User: My nanobody covers a mostly helical surface on a STAS/SEC14 domain-containing protein from Maricaulis.

Target: MPVILEAGSPASLLLVRFSGTLAPDGAAEDLARISEESAGYSALLADWREAEIALSTIEFMSLTDDWFRMPAARLKAAHIFHAERHKDQAMLFQTKGFLVGGQFRVFSEYGEARSWLDAWTGPRA

Starting nanobody: EVQLVESGGGLVQPGGSLRLSCAASGYTFSDIAFGWYRQAPGKGREFVAAINIYGSTNYADSVKGRFTISRDNSKNTVYLQMNSLRAEDTAVYYCAAVYLPDPGRTYWGQGTQVTVSS

How do they meet?

Advisor: The structures and binding effects described here are computed predictions, plausible but unmeasured. Numbering is sequential along each chain.

The nanobody's framework residues Tyr37, Arg45, Phe47 and Trp108 cover a target patch including Ile58, Met61, Met91 and Thr95. CDR1 meets target Leu99, CDR2 gathers around target Phe98, and CDR3 hydrogen-bonds to target Asp65, Arg69 and Lys96.

User: What do S56N and P103R do?

Advisor: Together they are predicted to strengthen binding, and this variant becomes the working design. Binder position 56, in CDR2, still only grazes target Phe98. In CDR3, Arg103 keeps proline's contact with target Val100 and backbone hydrogen bond to target Lys96, while neighboring Gly104 loses its bond to target Arg69. These contacts do not explain the gain.

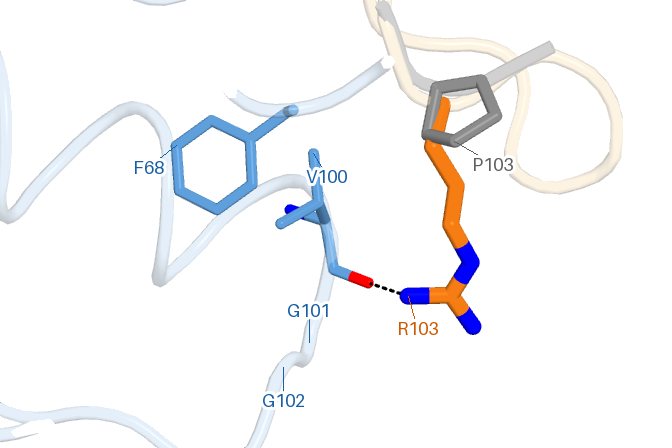
P103R, with the old side chain gray, the new one orange, and target Phe68, Val100, Gly101 and Gly102 blue. Each close-up shows one of several predicted models, with close polar atoms joined by dashes; the text goes by what most predictions agree on, which may be fewer bonds.

User: How about L100P with T106I?

Advisor: Predicted affinity decreases sharply, and no reliable pose emerges. In the working design's CDR3, Leu100 rests on target Val100, and Thr106 hydrogen-bonds to target Asp65 and Lys96. Isoleucine lacks threonine's hydroxyl and proline restricts the backbone, so either substitution could be responsible.

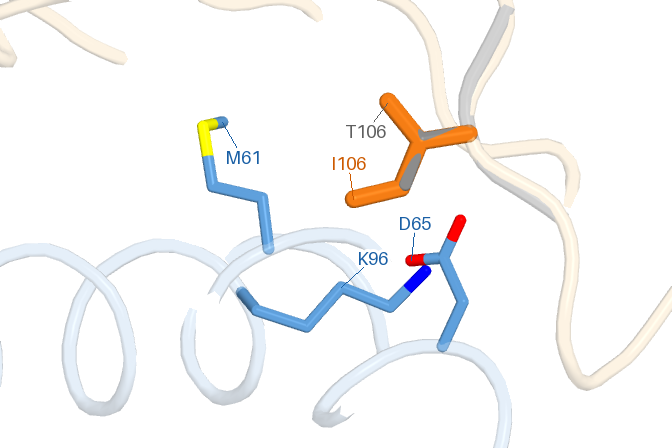
T106I overlaid on the earlier pose, with target Met61, Asp65 and Lys96.

User: And F34G?

Advisor: It is predicted to be deleterious. This CDR1 position hardly reaches target Leu99 with either residue. Elsewhere, binder Tyr37 loses its hydrogen bond to target Thr95, while binder Arg103 gains contact with target Arg74. The phenylalanine may support the nanobody's own fold.

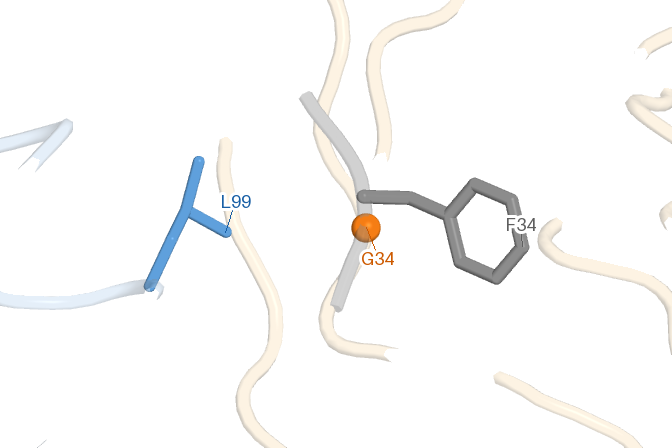
F34G beside target Leu99.

User: What happens with V98Q and R103F?

Advisor: The pair is predicted to weaken binding greatly, leaving the pose uncertain. Binder Val98, in CDR3, had nestled against target Lys96 and Leu99, where a longer, polar glutamine may fit poorly. Its effect cannot be separated from replacing binder Arg103 beside target Val100.

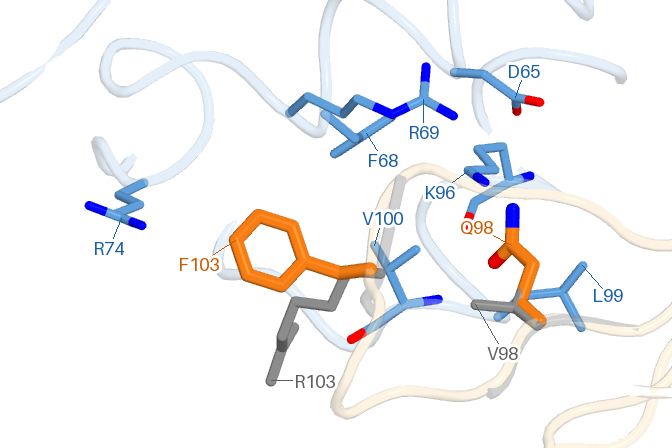
R103F and V98Q overlaid on the earlier pose, with target residues including Phe68, Arg74, Lys96 and Leu99.

User: What about R103Y alone?

Advisor: Predicted affinity decreases. Tyrosine keeps arginine's contacts with target Lys96 and Val100, and adds packing and hydrogen bonds with target Phe68 and Arg74. The contacts leave the loss unexplained, a reminder that extra interactions need not improve a design.

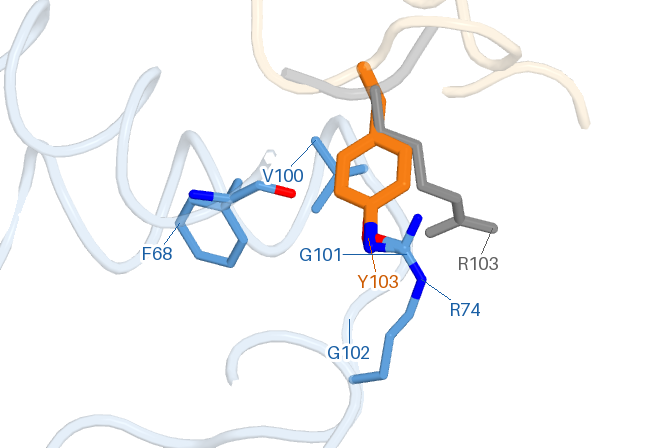
R103Y among target Phe68, Arg74 and Val100.

User: Suppose I51V, L100Y, R103V and R105W come together?

Advisor: That variant is predicted to be strongly deleterious. In the binder, Tyr100 loses leucine's close fit against target Val100, Trp105 settles against target Arg69, and Val103 preserves arginine's contacts. CDR2 position 51 stays marginal to the interface. The new aromatic rings may disturb CDR3, but no single cause is isolated.

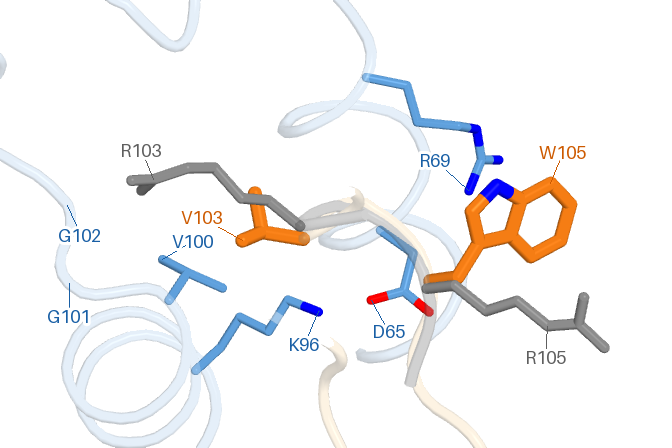
R103V and R105W with target Asp65, Arg69, Lys96 and Val100.

User: And A33M, N52L, R103Y and G104Y?

Advisor: Predicted affinity decreases greatly, and the nanobody sits differently. Binder position 33 moves from target Leu99 to Thr95 and Phe98, and position 52 from target Phe98 to Thr95 and Leu99. CDR3 relocates, with its Tyr103 near target Lys87 and Met91 and its Tyr104 near target Phe107. The added bulk may not fit the earlier arrangement.

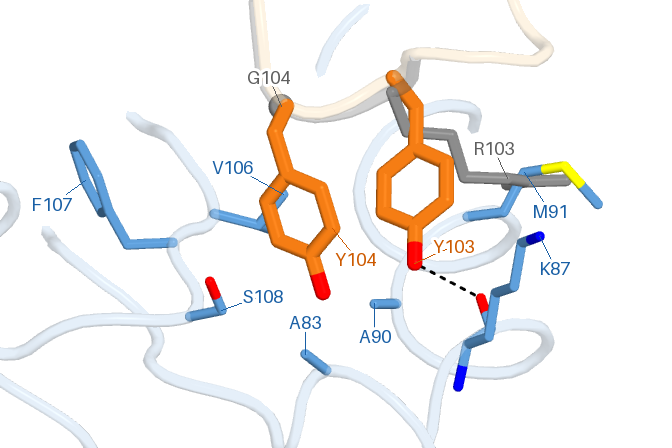
R103Y and G104Y with the old binder overlaid on the new pose, near target Lys87, Met91 and Phe107.

User: What does T106N do?

Advisor: It is predicted to weaken binding. Asparagine still hydrogen-bonds to target Lys96, but merely rests against target Asp65, which threonine bonded through both backbone and side chain. Binder Tyr37 also loses its bond to target Thr95. Threonine's hydroxyl seems better placed for the aspartate than a longer amide.

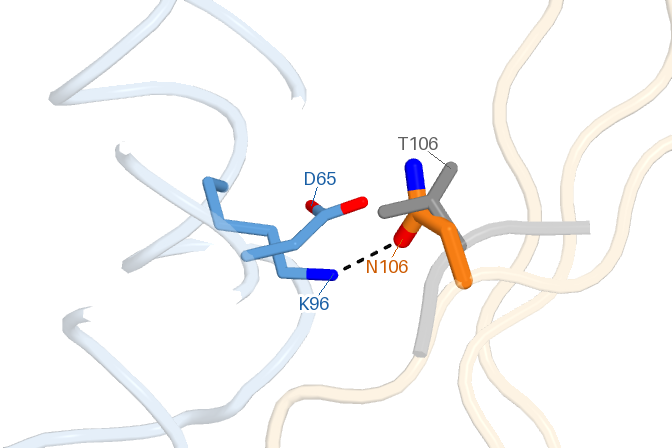
T106N with target Asp65 and Lys96.

User: How does G104Q fare?

Advisor: This substitution is predicted to be highly deleterious. The CDR3 glycine lightly brushes target Asp65, Phe68, Arg69 and Lys96, whereas glutamine presses against that arginine. A long side chain may crowd this spot or alter the loop's shape.

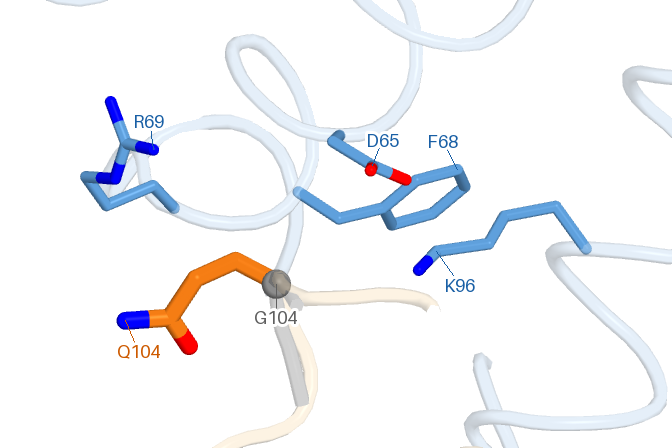
G104Q among target Asp65, Phe68, Arg69 and Lys96.

User: And T57S?

Advisor: It is predicted to be neutral and is not carried forward. Both CDR2 residues only skim target Phe98, so threonine's methyl group probably contributes little.

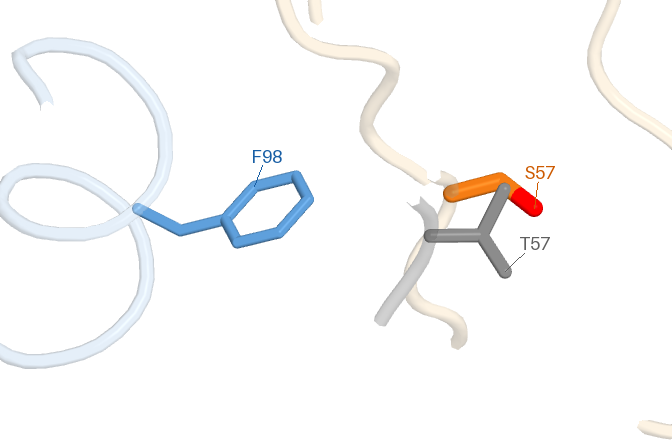
T57S near target Phe98.

User: What about F34I with I51F?

Advisor: They are predicted to weaken binding severely, with no dependable pose. Both original residues scarcely contact the target around Phe98 and Leu99. These positions usually face a nanobody's core, so exchanging their shapes may disrupt the support beneath the loops.

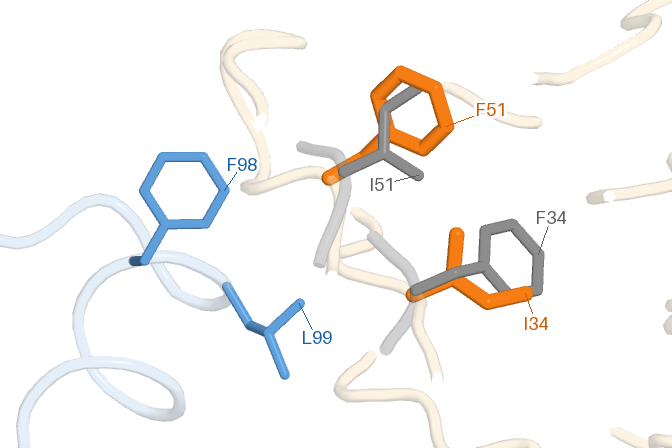
I51F and F34I overlaid on the earlier pose, with target Phe98 and Leu99.

User: What follows from N58Y and T106D?

Advisor: Predicted affinity decreases steeply, and the nanobody cannot be placed with confidence. Binder Asn58, in CDR2, had lain against target Phe98, and binder Thr106 had bonded to target Asp65 and Lys96. An aspartate facing Asp65 could be repelled, though the bulky tyrosine may also contribute.

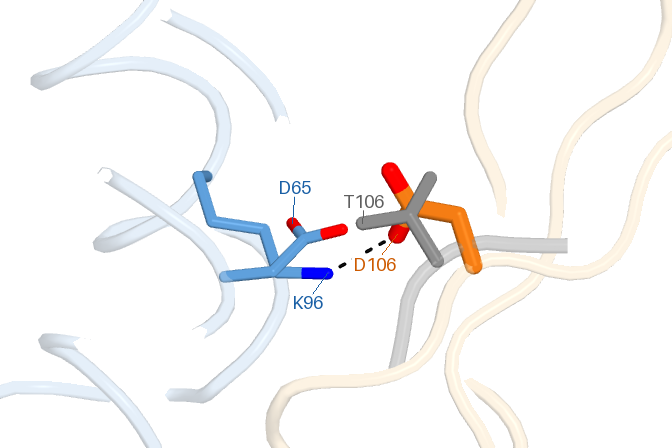
T106D with target Asp65 and Lys96.

User: How about L100V?

Advisor: It is predicted to be beneficial and joins the working design. The shorter side chain draws back from target Val100, only brushing it and Leu99. Binder Arg103 gains contact with target Arg74 and loses its backbone bond to target Lys96, which now bonds to the backbone of binder Gly104. Valine may let CDR3 settle more favorably.

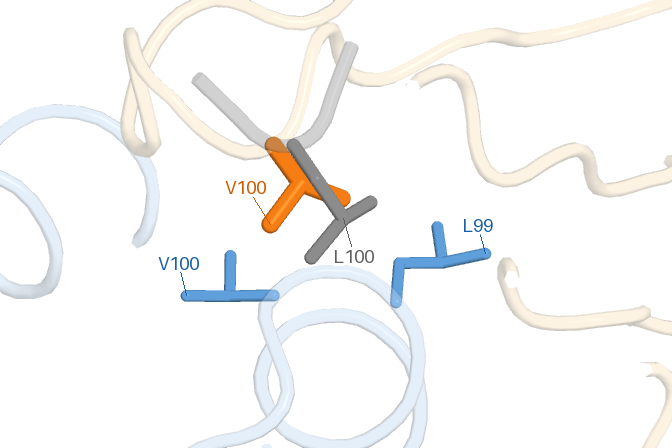
Binder L100V beside target Leu99 and Val100.

User: And N58L?

Advisor: Predicted affinity is essentially unchanged, so the working design keeps asparagine. Leucine retains the contact with target Phe98 and also reaches target Thr95. A hydrophobic side chain appears to fit here without a clear advantage of its own.

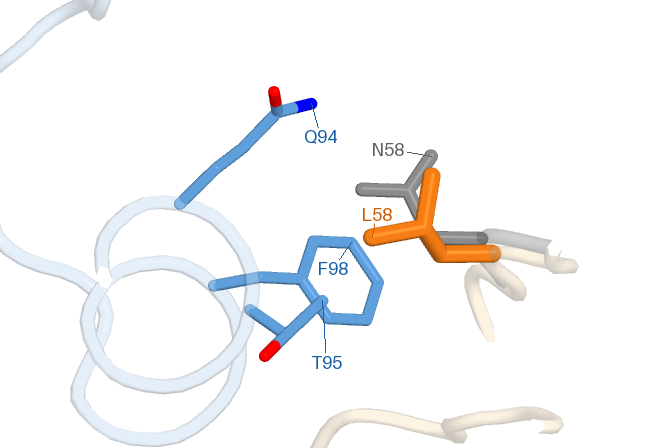
N58L with target Gln94, Thr95 and Phe98.

User: What if A33G, T57G, N58L and G104S are combined?

Advisor: Predicted affinity increases, making this the working design. Binder Gly33 gives up alanine's close contact with target Leu99, which binder Ala50 now meets. On the nanobody, Gly57 remains peripheral, Leu58 spans target Thr95 and Phe98, and Ser104 keeps the backbone bond to target Lys96.

Elsewhere, binder Arg103 gains a bond to the backbone of target Gly101, binder Val98 leaves target Leu99, and binder Thr106 loses its bond to target Lys96. Since N58L alone is predicted to be neutral, the gain probably needs at least one of its companions.

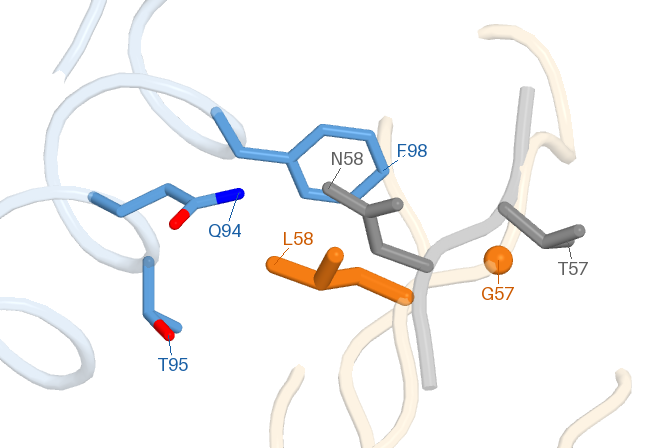
N58L and T57G with target Gln94, Thr95 and Phe98.

User: What do I51V and R105F do?

Advisor: They are predicted to weaken binding substantially. Neither position contacts the target much, before or after. Some contacts form, including binder Ser104 against target Arg69, but binder Arg45 leaves target Ile58 and binder Arg103 loses its bond to target Gly101. The damage may be indirect. The earlier variant with I51V and an aromatic at 105 also fares badly, so the two changes remain confounded.

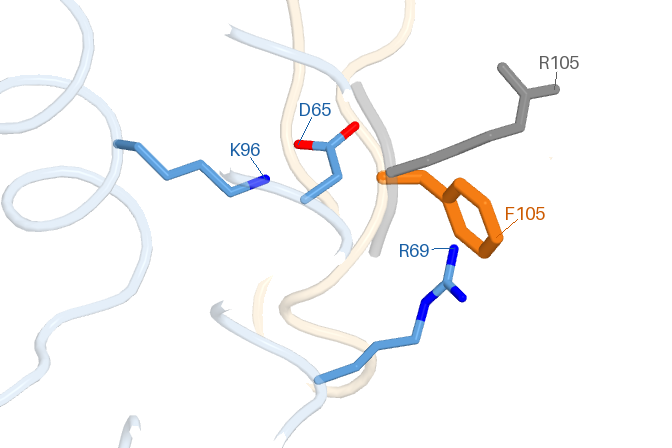
R105F near target Asp65, Arg69 and Lys96.

User: Which design is best overall?

Advisor: The one carrying A33G, S56N, T57G, N58L, L100V, P103R and G104S. It is predicted to bind far better than the starting nanobody, with a confidently modelled interface.

Final nanobody: EVQLVESGGGLVQPGGSLRLSCAASGYTFSDIGFGWYRQAPGKGREFVAAINIYGNGLYADSVKGRFTISRDNSKNTVYLQMNSLRAEDTAVYYCAAVYVPDRSRTYWGQGTQVTVSS

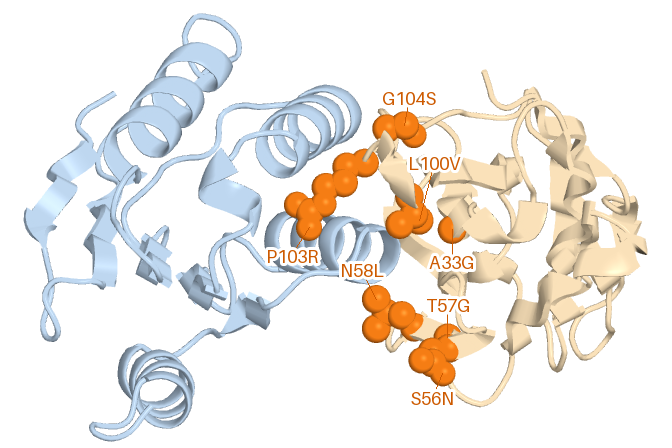
The final complex, with the target pale blue, the binder pale orange, and side chains that differ from the start as orange spheres.

User: What does this target want from a binder?

Advisor: The predictions favor covering its hydrophobic surface. Binder aromatics Tyr37 and Trp108 lie on target Met61, and binder Phe47 on target Met91 and Thr95. In CDR2, the small to medium side chains of Ala50, Asn52, Asn56 and Leu58 surround target Phe98.

In CDR3, they favor valine at 98 against target Lys96, compact valine at 100, and arginine at 103 reaching the backbone of target Phe68 and Gly101. Binder position 104 suits glycine or serine, with its backbone bonded to target Lys96, and 106 suits threonine, bonded to target Asp65.

They argue against a long side chain at binder position 104, tyrosine at 103, and replacing binder Thr106 or Phe34. Changes to binder Ile51 and Arg105 also look risky, although that evidence comes only from combined substitutions.